A lone tyrosine, set among glutamates, arginines, leucines and methionines on a mostly helical surface, marked the site addressed by this nanobody (VHH). The target was an RNA polymerase sigma factor 70 region 4 type 2 domain-containing protein from Bacillota. All structures and effects on binding were computed, not measured.

Target sequence: MIKMNEKKLNMFAKQEEYAALRNFIKIVESSGEGGMAASVKRAIDRELTRRQRQMVYMYYLEQMRMQDIADELGLSISSVSRTIKRGRRRLKSCLRYGGKALMDAMED

Starting nanobody: EVQLLESGGGEVQPGGSLRLSCAASGFFLSVRHISWYRQAPGKQREWVSTITDDGSIAYAESVKGRFTISRDNAKNTLYLQMSSLRAEDTAVYYCAKLPAGSKPNDADGPLYWGQGTLVTVKP

In silico complex, binder last:
């Protein structure tokens, strides 16, 4: 039986979460203005502030380092880190909520 | 990696119309300022138009009322509809990705450029 140390398992979980959030954003943004993805896009726009959405997309979609985001926006790295943390939490909420909204839209 | 690919250039008579396209990859147009610039032979590149991440639109004074910028987020493609073309519009047209915090017409701004597409307005 192979045991992985706890630090290595935690690193894999973070990498899987990053990839999953990145892939979700790519799917939602690749969809047309019409159709089932529109309600998910609206939920993201309502739940995240403009700054949170912008930084989350720069971080996950464009894969920018937080320092590079800070430099580009003229903000401190701590401000960027805090904004991404809050935006990530809200994006996760949209994933759970958006999935149900999408299913409900298909059934109606 | 960021790529920007312009197309749609060609020859046109004065007063004519053309539509340019810019296919983007490596980022989404919906979260970035993206612009058209142009460069006439022997001149510096000049700003033409920007659409911002929130959808706000700005034009250079020389093209207002004649050019229309737009985007299709599903295709991740930027457009420039040009009408009432004049000889002075002859240039290579570039699309450009701007820093997220930049102003729409920031001359120091663009991070990435396409290869360009040539528009020639003949007499």
């Amino acid at each position: 039986m192979i045991k992985m140390n706890e630090k290595k398992l935690n690193m894999f979980a973070k990498q899987e979460e990053y990839a999953a959030l990145r892939n979700f954003i790519k799917i939602v943004e690749s969809s047309g203005e019409g159709g089932m993805a529109a309600s998910v896009k609206r939920a993201i726009d309502r739940e995240l502030t403009r700054r949170q959405r912008q930084m989350v997309y720069m971080y996950y979609l464009e894969q920018m380092r937080m320092q590079d985001i800070a430099d580009e926006l003229g903000l401190s790295i701590s401000s960027v880190s805090r904004t991404i943390k809050r935006g990530r939490r809200r994006l996760k909420s949209c994933l759970r909520y958006g999935g149900k909204a999408l299913m409900d839209a298909m059934e109606d | 990696e960021v790529q920007l690919l312009e197309s749609g250039g060609g020859e046109v008579q004065p007063g004519g119309s053309l539509r340019l396209s810019c296919a983007a990859s490596g980022f989404f147009l919906s979260v970035r300022h993206i612009s058209w610039y142009r460069q006439a032979p022997g001149k510096q590149r000049e700003w033409v138009s920007t659409i911002t991440d929130d959808g706000s639109i700005a034009y250079a004074e020389s093209v207002k009322g004649r050019f229309t910028i737009s985007r299709d987020n599903a295709k991740n493609t930027l457009y420039l509809q040009m009408s009432s073309l004049r000889a002075e519009d002859t240039a290579v047209y570039y699309c450009a990705k701007l820093p997220a915090g930049s102003k729409p017409n920031d001359a120091d701004g663009p991070l990435y450029w396409g290869q360009g597409t040539l528009v020639t307005v003949k007499p």

Residues were numbered sequentially along each chain, without an antibody scheme. In the starting CDR1, F27 lay against target E62, F28 against K26, E29 and L61, and V31 against the tyrosine, Y57. Binder S30 hydrogen-bonded to target E29, and binder R32 formed salt bridges with E62 and E72. CDR2 reached target R50 and Q54 through D53. In CDR3, K97 paired with target E62, P99 rested on E72, and A100 sat among Q54, M58 and L73. Each mutant was made from, and compared with, the best design so far, called the parent sequence.

## Mutant 1: V31F and G101M

Combining V31F in CDR1 with G101M in CDR3 reduced predicted binding. V31 had rested on target Y57, while G101 had only grazed E72 and L73. The mutant could not be placed reliably, so crowding by the larger side chains was only a possible explanation. The parent sequence was kept.

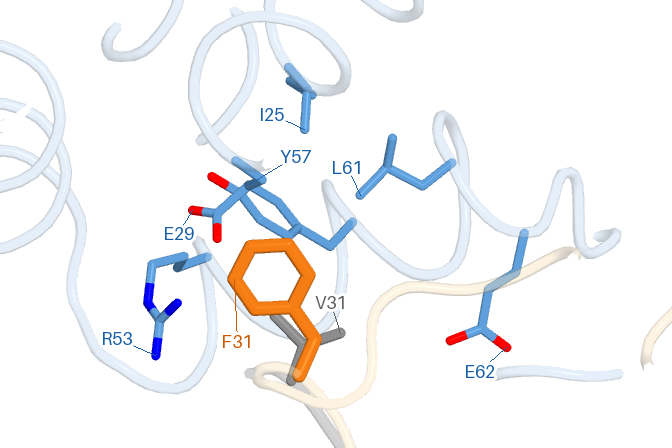
V31F laid onto the earlier design's pose near target E29, Y57 and L61, with the old side chain gray, the new one orange and target residues blue. Dashes in these pictures mark polar contacts in a single prediction; only those that persist from model to model count as bonds in the text.

## Mutant 2: A100L and G101S

With A100L and G101S, both in CDR3, computed binding went up. L100 retained the packing against target Q54 and M58 and the backbone hydrogen bond to E72, though not the contact with L73. S101 added a hydrogen bond to the E72 backbone. Elsewhere, binder F28 reached target S30 and binder D53 paired with target R53, while F27 loosened from E62.

A larger nonpolar surface and a new polar contact could each have helped. Both replacements entered the parent sequence.

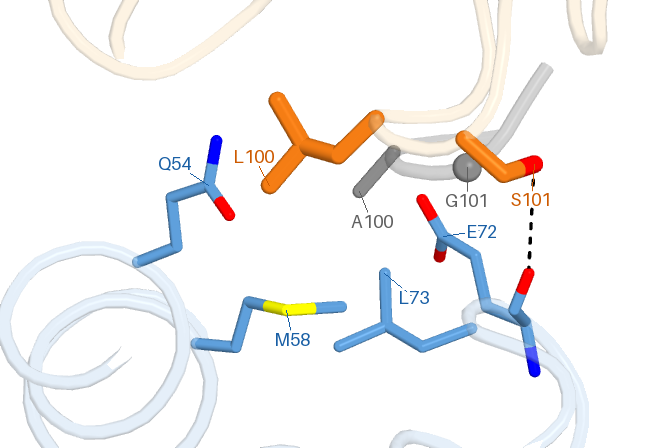
A100L and G101S beside target Q54, M58, E72 and L73.

## Mutant 3: F27I and S30G

The CDR1 replacements F27I and S30G brought a large predicted gain. I27 settled against target E62, which the phenylalanine had only brushed. G30 gave up the serine's hydrogen bond to target E29 and made one to R53 through its backbone.

Neighboring contacts shifted too. Binder F28 gained packing against Y57 and a backbone hydrogen bond to E62, and V31 reached Q54. Binder F28, D53 and P99 lost contact with target S30, R53 and E72, respectively. Glycine allows backbone angles that other residues resist and may have let the loop reseat, but its effect was not separated from that of I27. Both were carried forward.

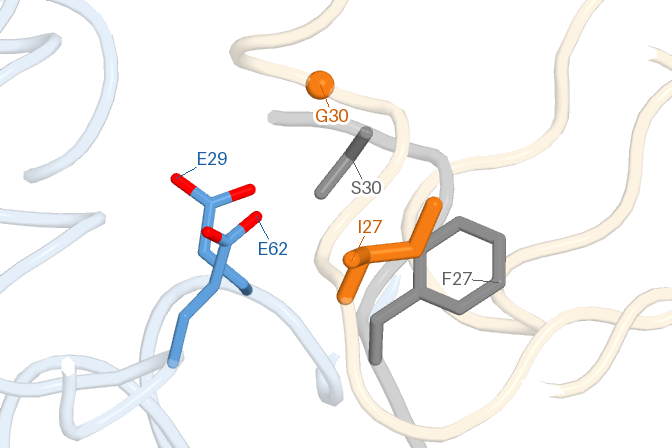
S30G and F27I with target E29 and E62.

## Mutant 4: L100T and P104N

Predicted binding was weaker after L100T and P104N in CDR3. In the current parent sequence, L100 lay against target Q54, M58 and L73. Threonine kept L73 and hydrogen-bonded to E72, but no longer reached Q54 or M58. Position 104 made no lasting contact in either form, so the lost packing was the likelier cause. Neither replacement was kept.

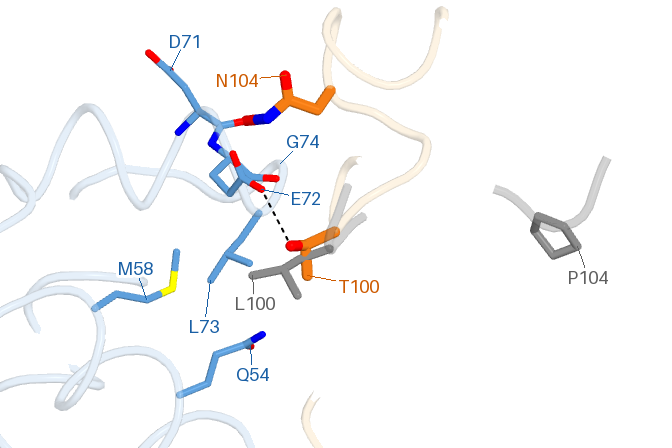
L100T and P104N, shown with target Q54, M58, E72 and L73.

## Mutant 5: I27V and R32K

Computed binding went down sharply with I27V and R32K in CDR1. I27 had touched target E62, and R32 had bridged E62 and E72; the mutant had no dependable modelled position. Lysine keeps the positive charge but lacks arginine's broad guanidinium group, which may have been needed to span the glutamates. The shorter valine could also have contributed.

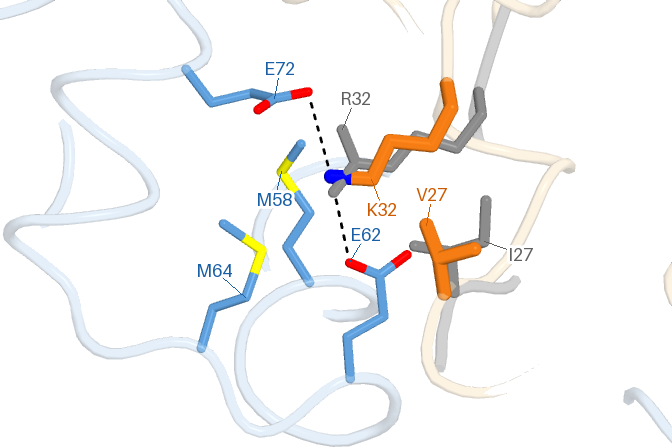
R32K and I27V near target M58, E62, M64 and E72.

## Mutant 6: R32K and S101G

Pairing R32K with S101G in CDR3 gave a large predicted loss. The model could not settle on a complex. Because S101 had no stable target contact in this parent sequence, suspicion fell mainly on losing the arginine between target E62 and E72, although glycine might also have loosened CDR3.

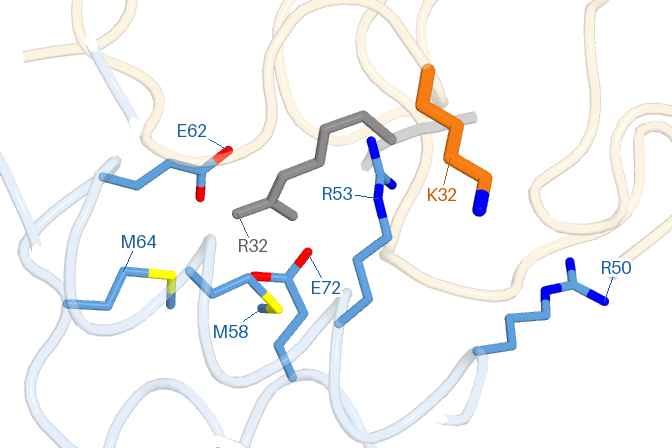
R32K laid onto the earlier design's pose, with target M58, E62, M64 and E72.

## Mutant 7: F28V and S101T

F28V in CDR1 and S101T in CDR3 lowered computed binding. The F28 ring had stretched across target E29, Y57 and L61. Valine kept the backbone hydrogen bond to E62 but packed only against L61 and E62, apparently too short to cover the same surface. T101 merely skimmed target E72 and L73. The hydrogen bond from binder G30 to R53 disappeared, as did the contact of framework A74 with target S30.

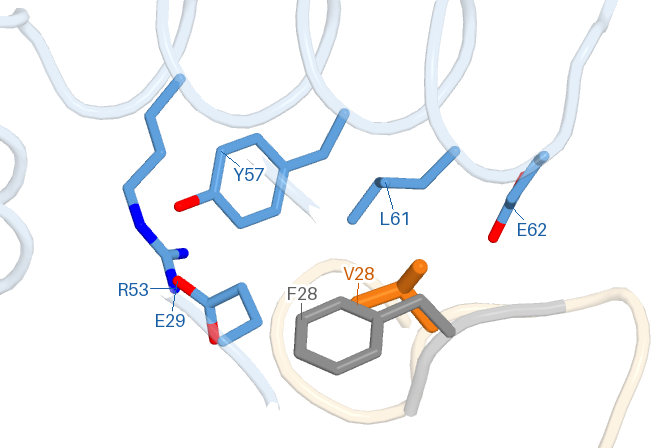
F28V among target E29, R53, Y57, L61 and E62.

## Mutant 8: F28L and L111F

Predicted binding was much weaker with F28L in CDR1 and L111F in CDR3. No trustworthy arrangement emerged from which to read new contacts. Leucine is hydrophobic but lacks the flat ring that had met target Y57 and L61. L111 had hardly touched target E72, though a bulkier residue there could have disturbed its own loop.

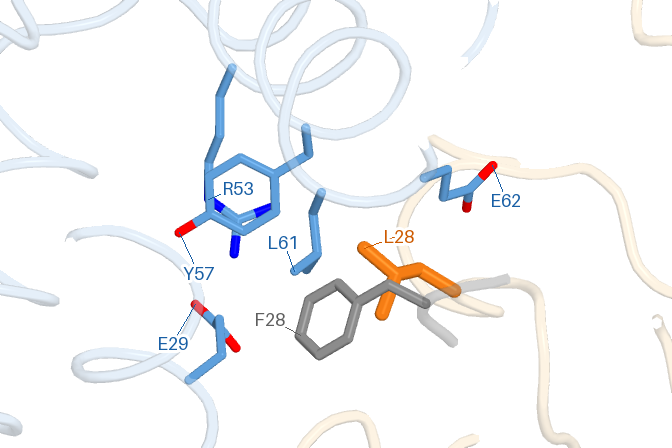
F28L beside target E29, Y57, L61 and E62.

## Mutant 9: F28Y and R32N

Making F28Y and R32N together in CDR1 greatly reduced predicted binding. The mutant's placement was uncertain. Asparagine, short and neutral, could not reproduce the arginine's salt bridges to target E62 and E72, while tyrosine added a hydroxyl to a ring that had lain against E29, Y57 and L61. Either might have been responsible.

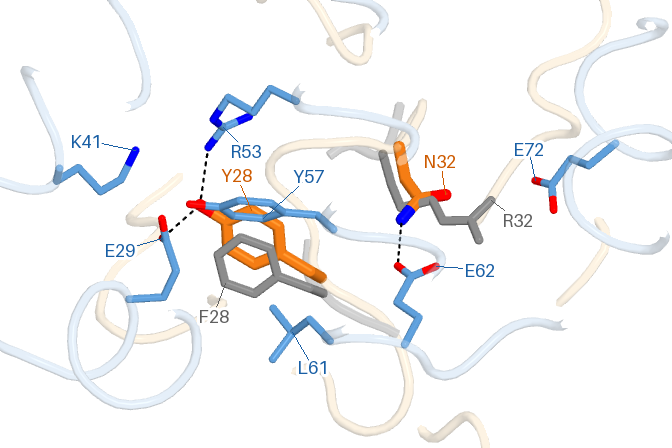
F28Y and R32N with target E29, Y57, L61, E62 and E72.

## Mutant 10: R32F, D53F and L100T

A large predicted loss followed R32F, D53F and L100T, one in each CDR. The phenylalanines removed the charges that had paired binder R32 with target E62 and E72, and binder D53 with target R50. Threonine shortened the side chain facing M58. With no reliable complex to inspect, the loss could not be divided among them.

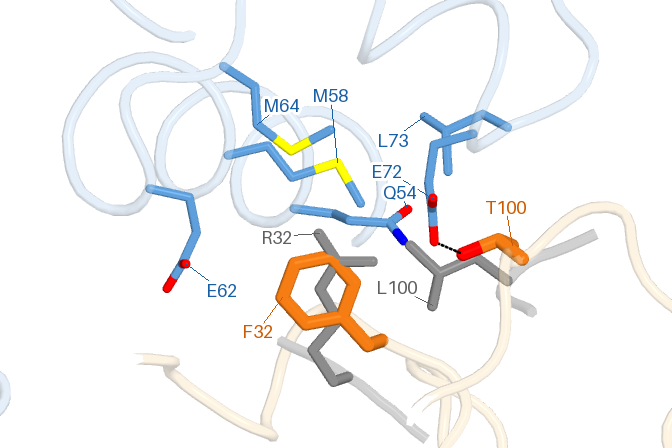
L100T and R32F near target Q54, M58, E62, E72 and L73.

## Mutant 11: F28S and D53S

When F28S in CDR1 was joined by D53S in CDR2, computed binding fell steeply. The model gave no convincing fit. Serine probably offered too little surface to replace the ring against target Y57 and L61, and it had no charge to replace the aspartate opposite R50.

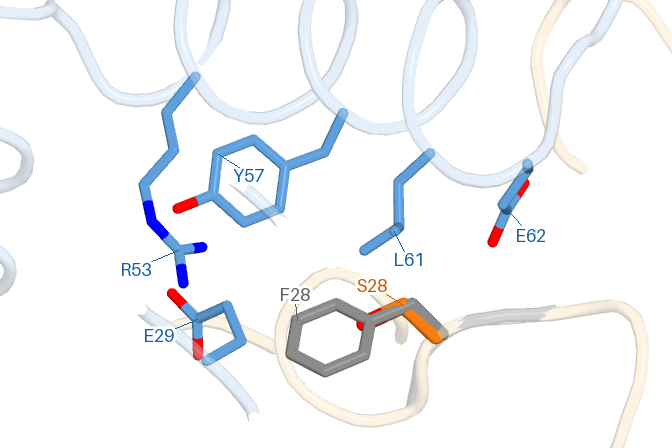
F28S laid onto the earlier design's pose beside target E29, Y57 and L61.

## Mutant 12: F28Y, G30E and R32M

The CDR1 combination F28Y, G30E and R32M left predicted binding far weaker. New contacts could not be assigned with confidence. Adding a glutamate and removing the arginine made the loop more negative, plausibly a poor match for target E29, E62 and E72. The backbone at position 30, previously bonded to target R53, also lost glycine's freedom, and the tyrosine's share remained unknown.

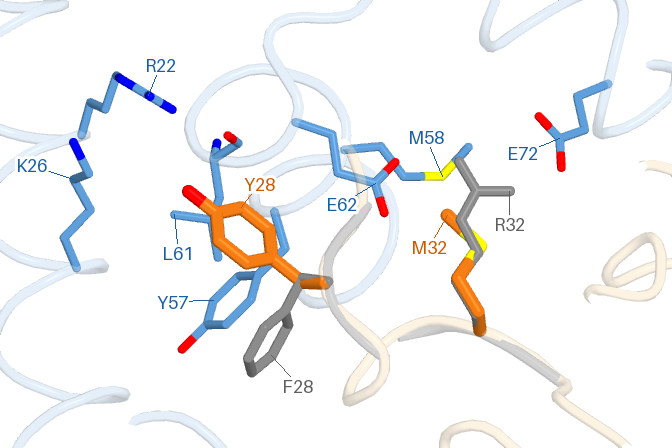
F28Y and R32M laid onto the earlier design's pose, with target Y57, L61, E62 and E72.

## Mutant 13: F28P and L111V

F28P in CDR1 with L111V in CDR3 sent computed binding far down. The complex was poorly defined. Proline lacks both an aromatic ring and a backbone NH, so it could have upset the packing against target Y57 as well as the backbone bond to E62. L111, with only a glancing contact to target E72, seemed the less likely source.

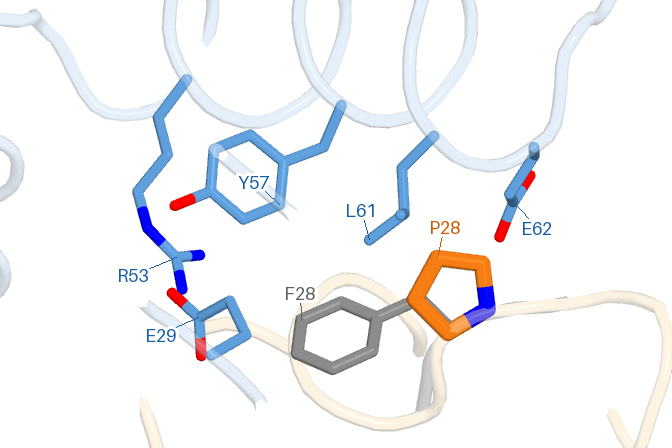
F28P laid onto the earlier design's pose near target Y57, L61 and E62.

## Mutant 14: V31Y, R32K and L100Q

Predicted binding was greatly reduced by V31Y and R32K in CDR1 together with L100Q in CDR3. V31 had fitted against target Q54 and Y57, R32 between E62 and E72, and L100 against Q54, M58 and L73. No credible placement was found, as with the earlier R32K mutants, so little could be learned separately about the bulky tyrosine or the polar glutamine.

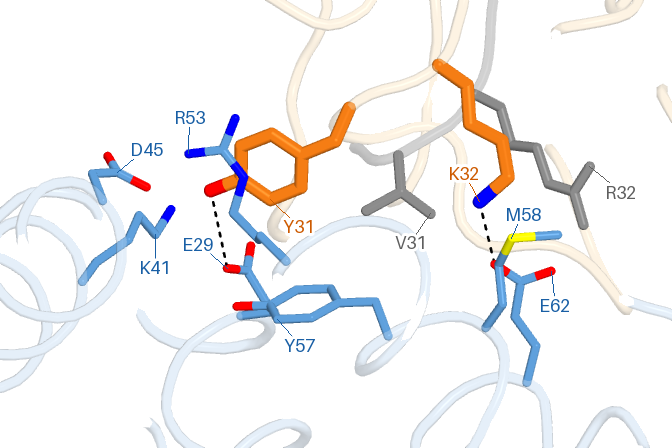
V31Y and R32K with target R53, Y57, M58 and E62.

## Mutant 15: K97Y and S101L

The CDR3 pair K97Y and S101L produced a predicted loss. K97, which by now formed its salt bridge with target E72, gave way to a tyrosine with no persistent contact. L101 gained packing against target L73, but binder G30 lost its bond to R53. The added nonpolar contact apparently did not make up for the other changes.

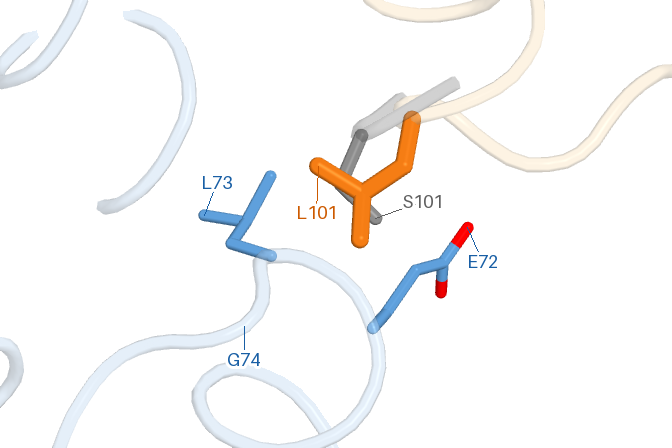
S101L beside target E72, L73 and G74.

## Mutant 16: G30L, D53L and L100D

Computed binding dropped markedly with G30L, D53L and L100D, spread over the three CDRs. L30 only brushed target E29, R53 and Y57, without the glycine's hydrogen bond. L53 still lay against target R50 and Q54 but could form neither the aspartate's salt bridge nor its hydrogen bond. Binder I27, F28 and A74 lost packing against target E62, Y57 and S30, respectively.

D100 touched target L73 and hydrogen-bonded to Q54, and both it and S101 made backbone bonds to E72. However, its negative charge sat close to that of E72, and repulsion together with the lost contacts probably outweighed the new bonds. The parent sequence remained mutant 3.

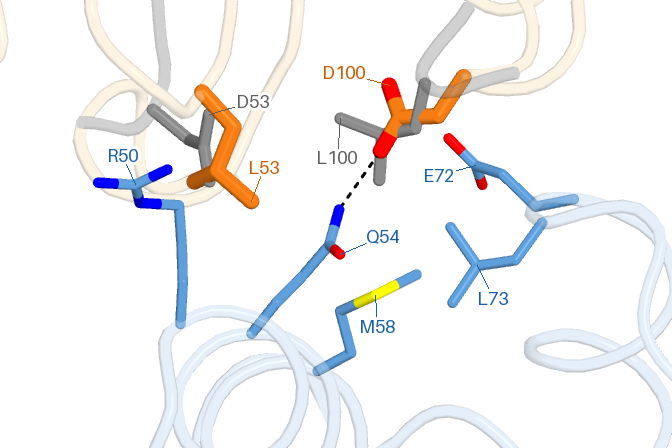
L100D and D53L with target R50, Q54, M58, E72 and L73.

## Mutant 17: V31I, K103P and N105W

With V31I in CDR1 and K103P and N105W in CDR3, predicted binding was improved. I31 preserved the valine's backbone hydrogen bond to target Q54 and its packing against Q54 and Y57, and, being one carbon larger, also reached M58. Positions 103 and 105 had no consistent target contact before or after. The bond from binder G30 to R53 and the salt bridge from K97 to E72 were lost.

The extra packing offered the simplest explanation, though an indirect effect on the shape of CDR3 could not be excluded. All three replacements were kept.

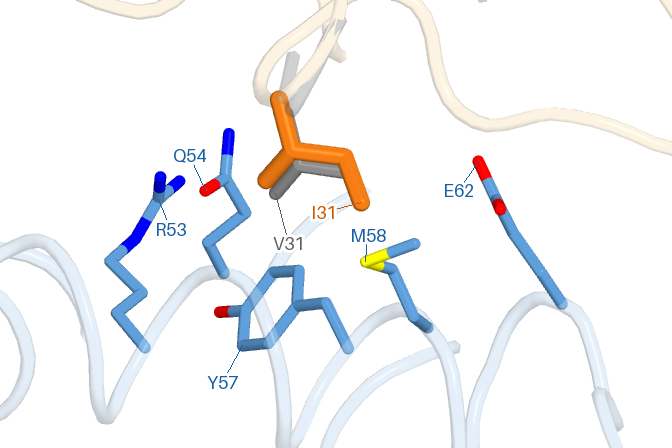
V31I among target R53, Q54, Y57, M58 and E62.

## The final design and its interface

Mutant 17 was the best design overall, with far stronger predicted binding than the start and a confidently modelled interface. It carried F27I, S30G, V31I, A100L, G101S, K103P and N105W.

Final nanobody: EVQLLESGGGEVQPGGSLRLSCAASGIFLGIRHISWYRQAPGKQREWVSTITDDGSIAYAESVKGRFTISRDNAKNTLYLQMSSLRAEDTAVYYCAKLPLSSPPWDADGPLYWGQGTLVTVKP

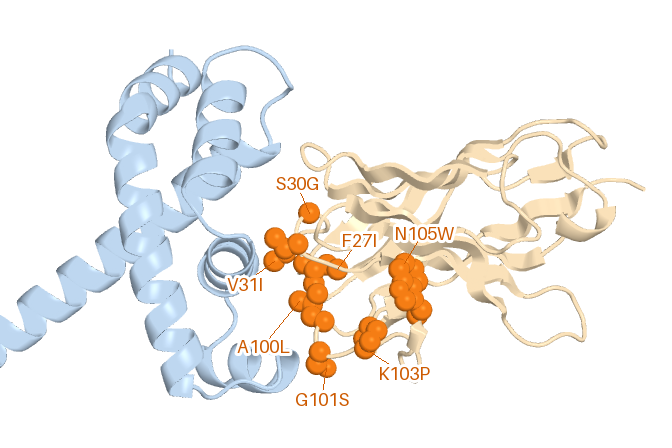
The whole final complex, with the target pale blue, the binder pale orange and side chains that differ from the start as orange spheres.

Every mutant combined replacements, so preferences at single positions remained inferences. The predictions favored closely fitted hydrophobic side chains on the binder: phenylalanine at 28 across target E29, Y57 and L61, isoleucine at 31 against Q54, Y57 and M58, and leucine at 100 against Q54, M58, E72 and L73. Isoleucine at 27, beside target E62, was favored together with glycine at 30.

Around this packing, they favored complementary charges, with binder R32 spanning target E62 and E72 and binder D53 engaging R50 and Q54. In the final model, binder D54 also paired with R50, the small polar S101 bonded to the E72 backbone, and framework A74 met target E29 and S30.

The predictions disfavored every mutant that replaced binder F28, R32 or D53, even by a close relative such as lysine for arginine. They also argued against aromatic rings at 31, large side chains at 30 and polar residues at 100, particularly a negative charge next to target E72.